# Minibinder substitutions against a ricin B lectin domain protein

The target is a ricin B lectin domain-containing protein from Chromobacteriaceae.

Target sequence: MEQRYVIRSTQDNRYCIGVIDDTNGGKVVLAKYERGGTTRTRWTLDTFTGLIRLASSEQLVLDATPQSQGTQLTVTNYQFGKKSQTWDWVKKPQTIINSGNGMVVDNQGAVVELGNPIILWTDHNGSNQHWEFQVVEVALFKTVAEEEAAGAK

Starting binder sequence: QNYTPEELNKIHFRLFWRGKEELMAAARAGEISEEEFEAAFRRLEGLFDRAQKEGMPEAEMRELVRAILAQ

Predicted starting complex, target first:
């Protein structure tokens, strides 16, 4: 099973990157952090392909279309060679860089509110542009999933 | 075997991704060189692109992925 992550805000660790819905074109927003994450806040990170995939989905990946400053990020079906879907989180600590244009993942206006847009923006090294990748432990993930399947929450 | 376009696209991605993971595992184990990995991955990417554009049947794509991995 692929390693899964919650992408937590360093600005306010009560929040993380998530989606409004898990369909093609779903908008990416600041979401509430929950221990172990949810189907809308768990991601896989693949350094070789540069893809950041919504872990609950088969093919929905983080996308900045158009690749302009201020574009709200979405999740979209993977397409070969699409630079709007290719990211680098290794070159600069805590920073998620679009490989196509060098802009970064940004919490719009540094507003710490549920549902605030996550956008593509010029890197100014702000705390609203810094993210911590929290590993979802395999054992914890299975326990939470088992409880959710059983209707415990 | 009557998949919707959306179901077929998901199948195509699943086969592509599994093939990528198998190639990466082989490279990490030293079973193929970096050059061999890169060449095979390029073929896998091309197969995925073709599969989505043509609506390739699952069985056909599965066989072609297997052929890429067998080299």
């Amino acid at each position: 099973m692929e390693q899964r992550y919650v992408i937590r805000s360093t600005q306010d660790n009560r929040y993380c990157i998530g989606v409004i819905d898990d369909t093609n074109g779903g908008k990416v927003v600041l979401a509430k952090y929950e221990r172990g994450g949810t189907t809308r806040t768990r991601w896989t990170l693949d350094t070789f392909t540069g893809l950041i995939r919504l872990a609950s989905s088969e093919q929905l990946v983080l996308d900045a279309t158009p690749q302009s400053q201020g574009t709200q990020l979405t999740v979209t079906n993977y397409q070969f060679g699409k630079k709007s879907q290719t990211w680098d989180w290794v070159k600069k600590p805590q920073t998620i860089i679009n490989s196509g244009n060098g802009m970064v993942v940004d919490n719009q206006g540094a507003v710490v509110e549920l549902g605030n847009p996550i956008i593509l923006w010029t890197d100014h090294n702000g705390s609203n542009q810094h993210w911590e990748f929290q590993v979802v432990e395999v054992a914890l993930f299975k326990t939470v999933a088992e409880e959710e399947a059983a209707g415990a929450k | 075997q009557n998949y919707t376009p959306e179901e077929l696209n998901k199948i195509h991605f699943r086969l592509f991704w599994r093939g990528k993971e198998e190639l990466m595992a082989a490279a990490r184990a030293g079973e193929i060189s970096e050059e061999e990995f890169e060449a095979a991955f390029r073929r896998l990417e091309g197969l995925f692109d073709r599969a989505q554009k043509e609506g390739m049947p699952e069985a056909e794509m599965r066989e072609l992925v297997r052929a890429i991995l067998a080299q």

All structures and binding effects described here are computed predictions, not measurements.

## 1. F16M

Binder F16, in helix 1, packs against target Y78. Set against the starting design, F16M is predicted to outperform it by a wide margin, and it becomes the baseline.

M16 still rests on Y78, while binder E38 now touches target F48 and binder F41 reaches target T49. The flexible methionine may let the helices settle more closely onto the target than the rigid ring does.

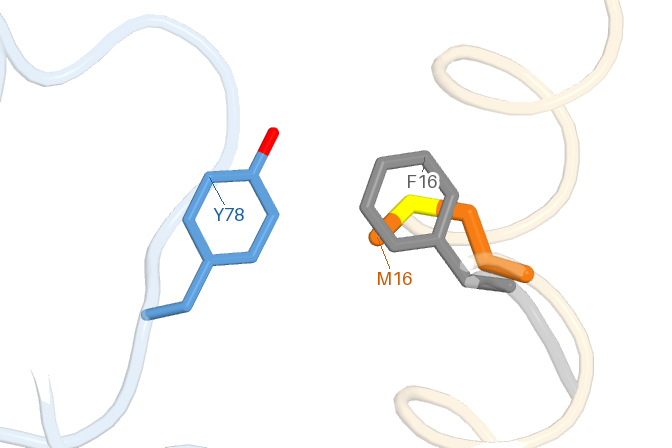
F16M beside target Y78, with the old binder laid onto the new pose, the old side chain gray, the new one orange and target residues blue. The close-ups each come from a single predicted structure, whose polar contacts are dashed; the text follows the consensus of the predictions, so the two can differ.

## 2. F41H

Binder F41, in helix 2, lies against target F48 and T49. In the F41H variant, predicted binding is much weaker than in the baseline, so F41 stays.

The variant has no reliable bound position. Histidine is smaller and more polar than phenylalanine, and probably covers this largely nonpolar patch poorly.

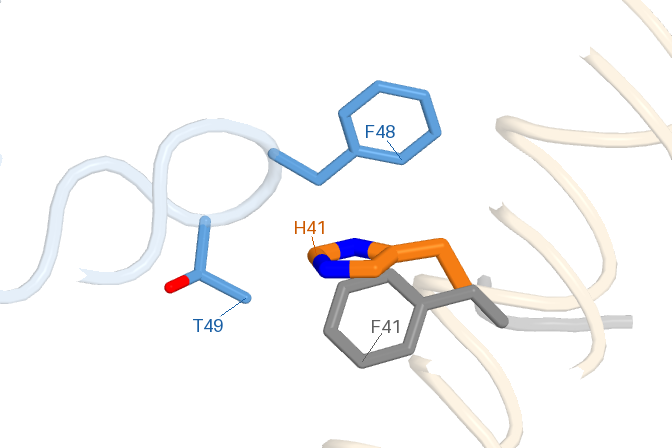
F41H with target F48 and T49.

## 3. R18Q/F48M

Binder R18, in helix 1, has no lasting target contact, while binder F48, in helix 2, leans on target Y78. The pair is expected to worsen binding sharply and is dropped.

The binder's placement becomes uncertain. Losing ring-to-ring packing with Y78 is a plausible cause, but the effect of R18Q cannot be separated from it.

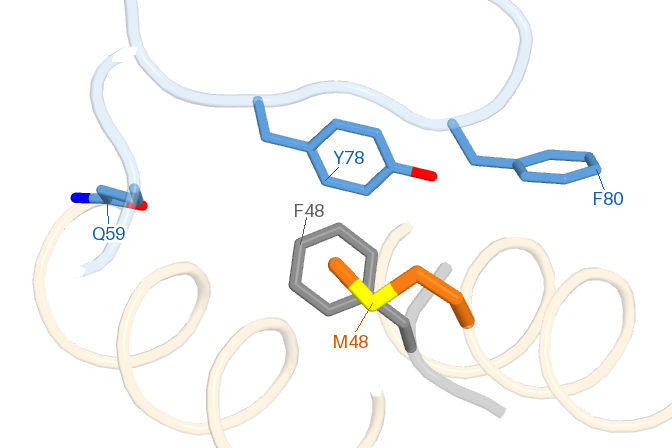
Binder F48M near target Q59, Y78 and F80.

## 4. F37W

Binder F37, in helix 2, contacts target F48. F37W is predicted to fall far short of the baseline, which stands.

No dependable complex emerges. Tryptophan is also aromatic, but its larger ring system may not fit the space beside target F48.

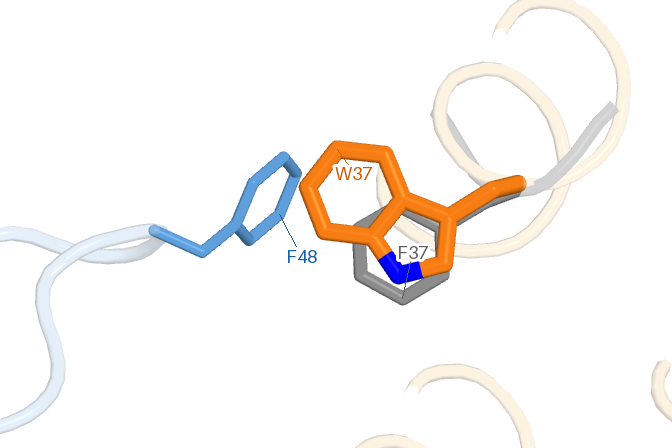
F37W beside target F48, with the variant laid onto the earlier design's pose.

## 5. F41A/R62K

Binder F41 covers target F48 and T49, and binder R62, in helix 3, makes no consistent target contact. With F41A/R62K, the modelled interaction is much weaker, and neither substitution is kept.

The binding arrangement is unresolved. Alanine removes the ring altogether, which fits the F41H result in suggesting a need for nonpolar bulk, although R62K may contribute.

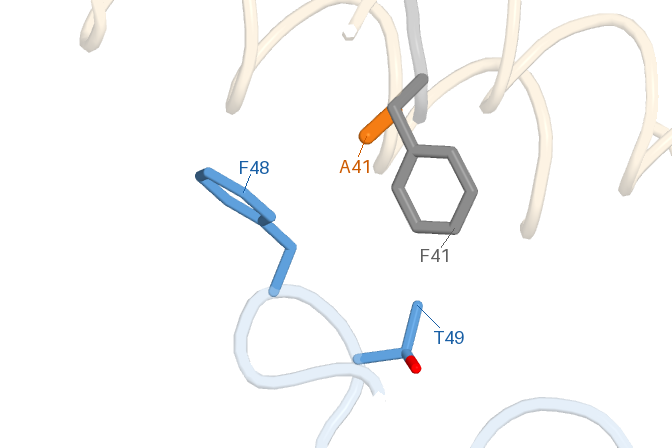
F41A with target F48 and T49.

## 6. E21Q

Binder E21, in helix 1, sits near target E2 and D46, which share its negative charge. Here E21Q is expected to weaken binding greatly, and the baseline keeps E21.

The variant cannot be placed on the target with confidence. Removing a like charge would ordinarily ease repulsion, so the contacts do not explain this result.

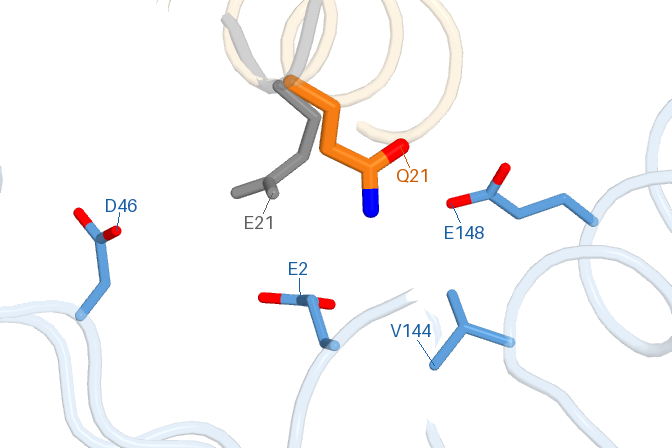
E21Q near target E2, D46, V144 and E148, with the variant laid onto the earlier design's pose.

## 7. F48E

Binder F48 rests against target Y78. F48E underperforms the baseline by a large predicted margin and is discarded.

No well-defined bound structure results. Glutamate puts a charge where a nonpolar ring was. Since the variant containing methionine here also fares badly, the ring's shape may matter as well as its hydrophobicity.

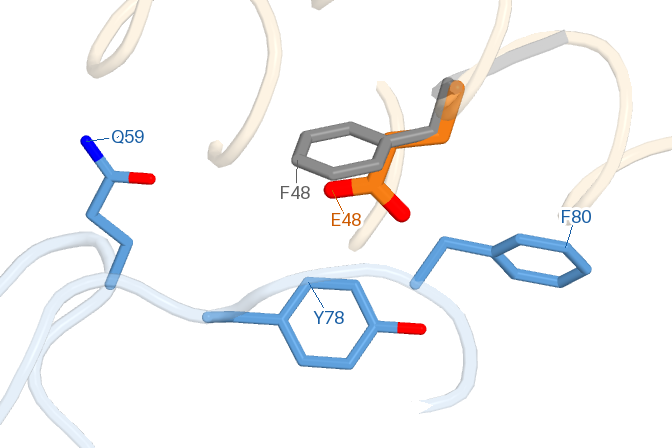
Binder F48E near target Q59, Y78 and F80, with the variant laid onto the earlier design's pose.

## 8. E45Y

Binder E45, in helix 2, packs against target F80. In the E45Y variant, computed binding is far weaker, so E45 remains.

The binder's position is left in doubt. A tyrosine could in principle stack on F80, but it may be too bulky here, and it also removes a charge.

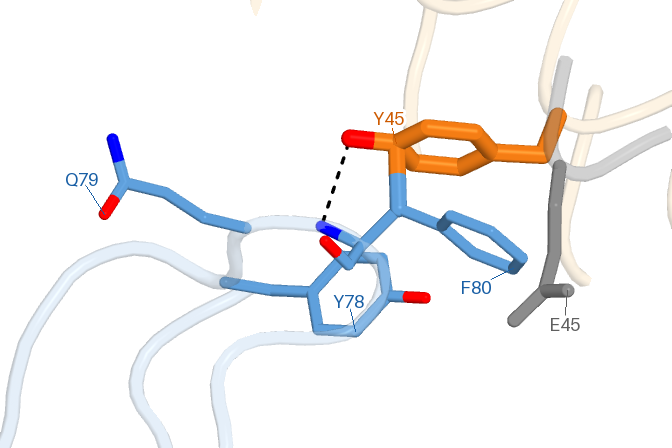
E45Y near target Y78, Q79 and F80.

## 9. R14H/E45L

Binder R14, in helix 1, forms a salt bridge with target E58 in the starting design, and binder E45 touches target F80. Together, the substitutions are predicted to impair binding severely and are not carried forward.

There is no trustworthy model of the complex. Histidine is a shorter, mostly neutral partner for E58, and leucine swaps an acid for a branched hydrocarbon. Either change could be responsible.

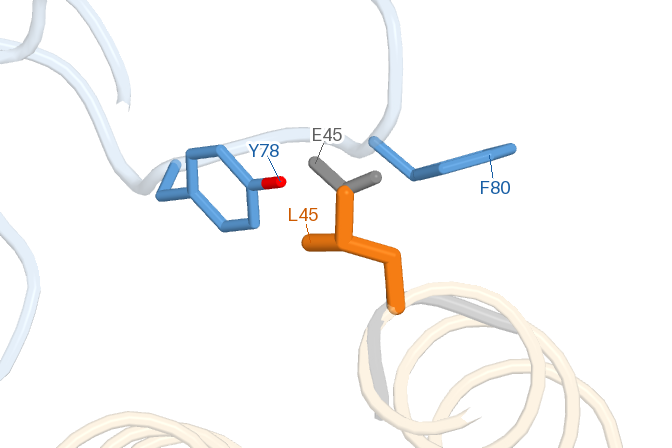
E45L near target Y78 and F80, with the variant laid onto the earlier design's pose.

## 10. E45D

Binder E45 lies alongside target F80. The prediction puts E45D well below the baseline, which is unchanged.

Again the binder finds no clear placement. Aspartate keeps the charge, so charge alone appears insufficient. Glutamate's longer chain may reach F80 better, and it also tends to favor a helix more than aspartate does.

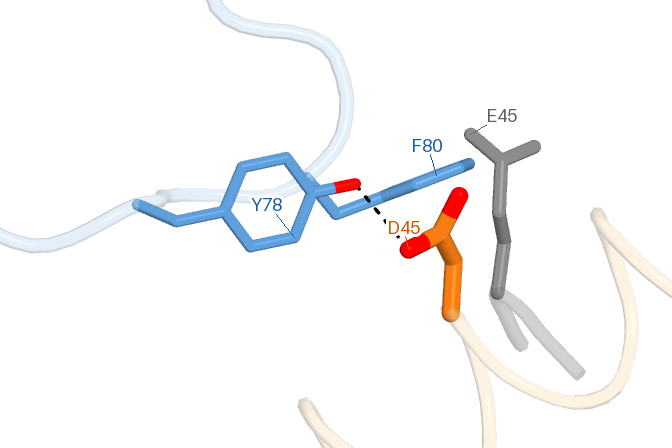
E45D near target Y78 and F80.

## 11. K20Y/E34A

Binder K20, in helix 1, forms a salt bridge with target D46, while binder E34, in helix 2, has no persistent target contact. With K20Y/E34A, predicted binding is stronger, and this variant becomes the baseline.

Y20 hydrogen-bonds to D46 and packs against target D46, F48 and T49. A34 makes no steady contact, and binder E21 is no longer close to D46. Tyrosine plausibly helps by offering both a hydroxyl for the acid and a ring for the neighboring surface, though E34A may share the credit.

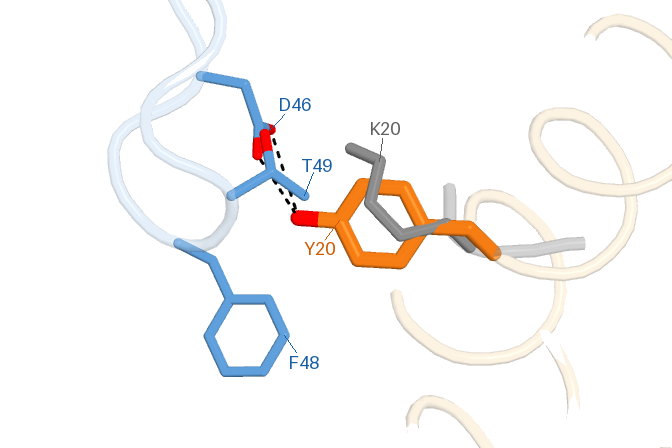
K20Y with target D46, F48 and T49.

## 12. W17Y/Q52S

Binder W17, in helix 1, hydrogen-bonds to target E2 and lies across target D46, T49 and L51. Binder Q52, in helix 2, only grazes target Q79. The pair is expected to reduce binding greatly and is set aside.

Y17 hydrogen-bonds to E2 and D46 and touches target R53, but loses the packing on T49 and L51. S52 makes no lasting contact, binder K10 leaves target E58, and binder Y20 leaves T49. The added hydrogen bond probably cannot replace tryptophan's broad nonpolar face, although Q52S is not tested alone.

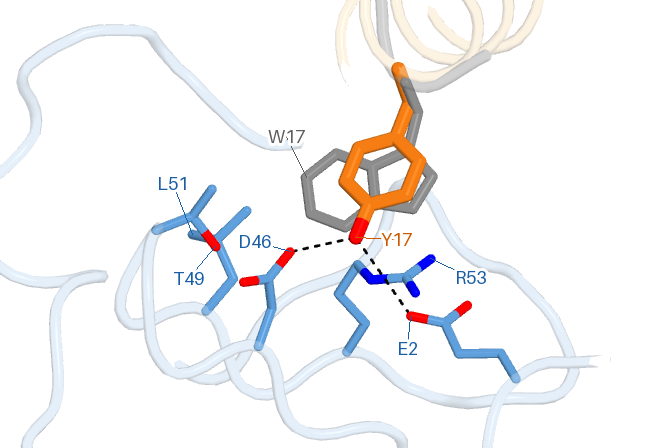
W17Y with target E2, D46, T49, L51 and R53.

## 13. E21Q

In the baseline carrying Y20 and A34, binder E21 remains near the like charge of target E2. On this background, E21Q is predicted to outperform the baseline and replaces it.

Q21 only brushes E2, so the gain probably comes from relieving repulsion. The same substitution fares badly in candidate 6, so its value depends on the surrounding sequence. Y20 may anchor this end of the helix well enough for the benefit to appear, but the contacts do not establish that.

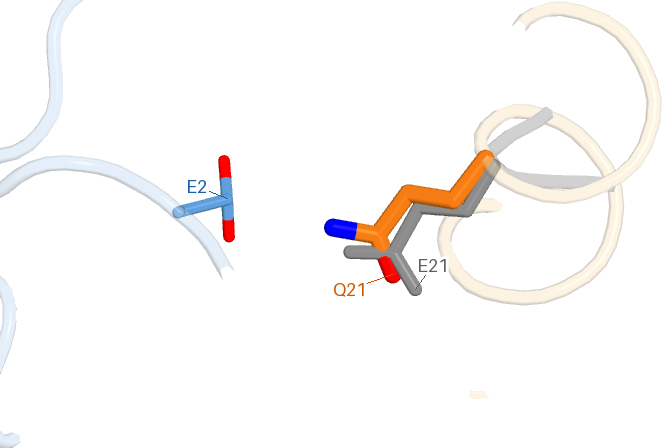
E21Q beside target E2.

## 14. F37Y

Binder F37 sits against target F48. In the F37Y variant, modelled binding is far weaker than in the baseline, so F37 is retained.

The bound arrangement is uncertain, although only a hydroxyl is added. Taken with F37W, this suggests a snug site that tolerates extra size or polarity poorly.

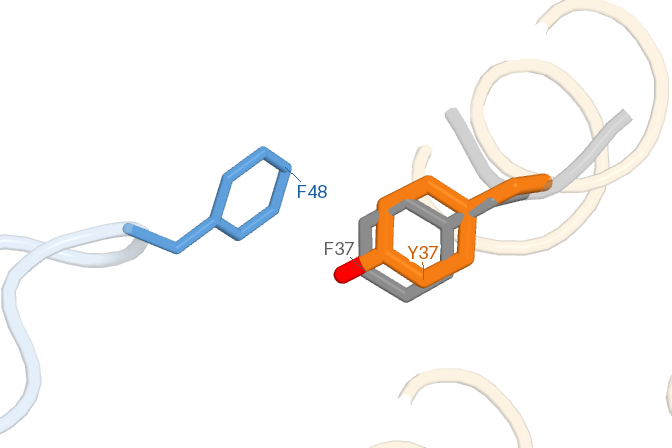
F37Y beside target F48, with the variant laid onto the earlier design's pose.

## 15. Y20R

Binder Y20 hydrogen-bonds to target D46 and packs against D46, F48 and T49 of the target. Y20R is expected to worsen binding substantially, and Y20 stays.

R20 forms a salt bridge with D46 but loses the packing. As the comparison with lysine also suggests, covering this surface with a ring seems to matter more than pairing charges.

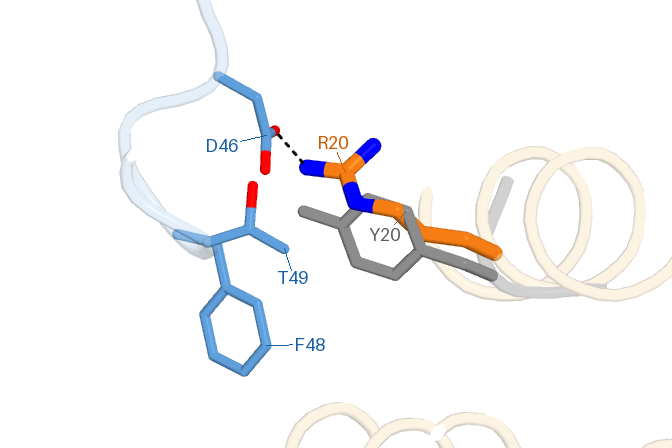
Y20R with target D46, F48 and T49.

## 16. R14E

In the current baseline, binder R14 makes only slight contact with target E58. R14E is predicted to trail the baseline by a wide margin and is not adopted.

E14 has no steady target contact, and binder K10 loses its packing on E58. Binder E6 gains a hydrogen bond to target N77, and binder W17 now touches target R53. An acid near E58 probably repels it and shifts helix 1, with the new contacts failing to compensate.

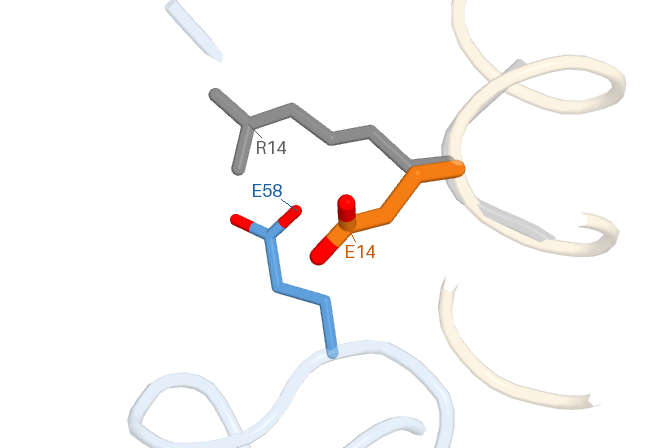
R14E near target E58.

## Final design

The best design is candidate 13, which carries F16M/K20Y/E21Q/E34A. It is predicted to bind far better than the starting design, and its interface is modelled with confidence.

Final binder sequence: QNYTPEELNKIHFRLMWRGYQELMAAARAGEISAEEFEAAFRRLEGLFDRAQKEGMPEAEMRELVRAILAQ

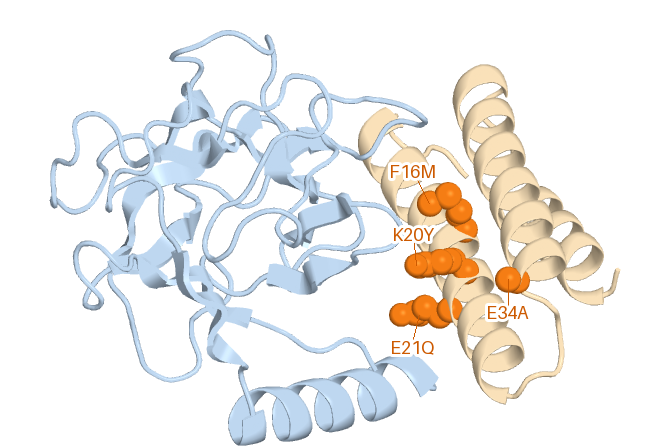
The final complex, with the target pale blue, the binder pale orange and the side chains that differ from the start shown as orange spheres.

## What the predictions favor

Around target D46, F48, T49 and L51, the predictions favor close aromatic packing. Binder W17 supplies a broad ring and a hydrogen bond to target E2, while binder Y20 combines packing with a hydrogen bond to D46. Binder positions 37 and 41 favor phenylalanine against target F48.

Around target Y78 and F80, the favored arrangement is flexible methionine at binder position 16, phenylalanine at 48 and glutamate at 45. Binder F13 spans target L51, R53, E58, Q59 and Y78, with binder N9, K10 and D49 adding contacts nearby, but these positions are untested.

Near the target's acids, the predictions favor keeping arginine at binder position 14. They favor neutral glutamine at 21 only in the background containing Y20 and A34.

They argue against an acid at binder positions 14 or 48, a larger ring at 37, a smaller or more polar residue at 41, and shortening or enlarging the side chain at 45. They also disfavor giving up aromatic packing at 17 or 20 in exchange for a hydrogen bond or salt bridge.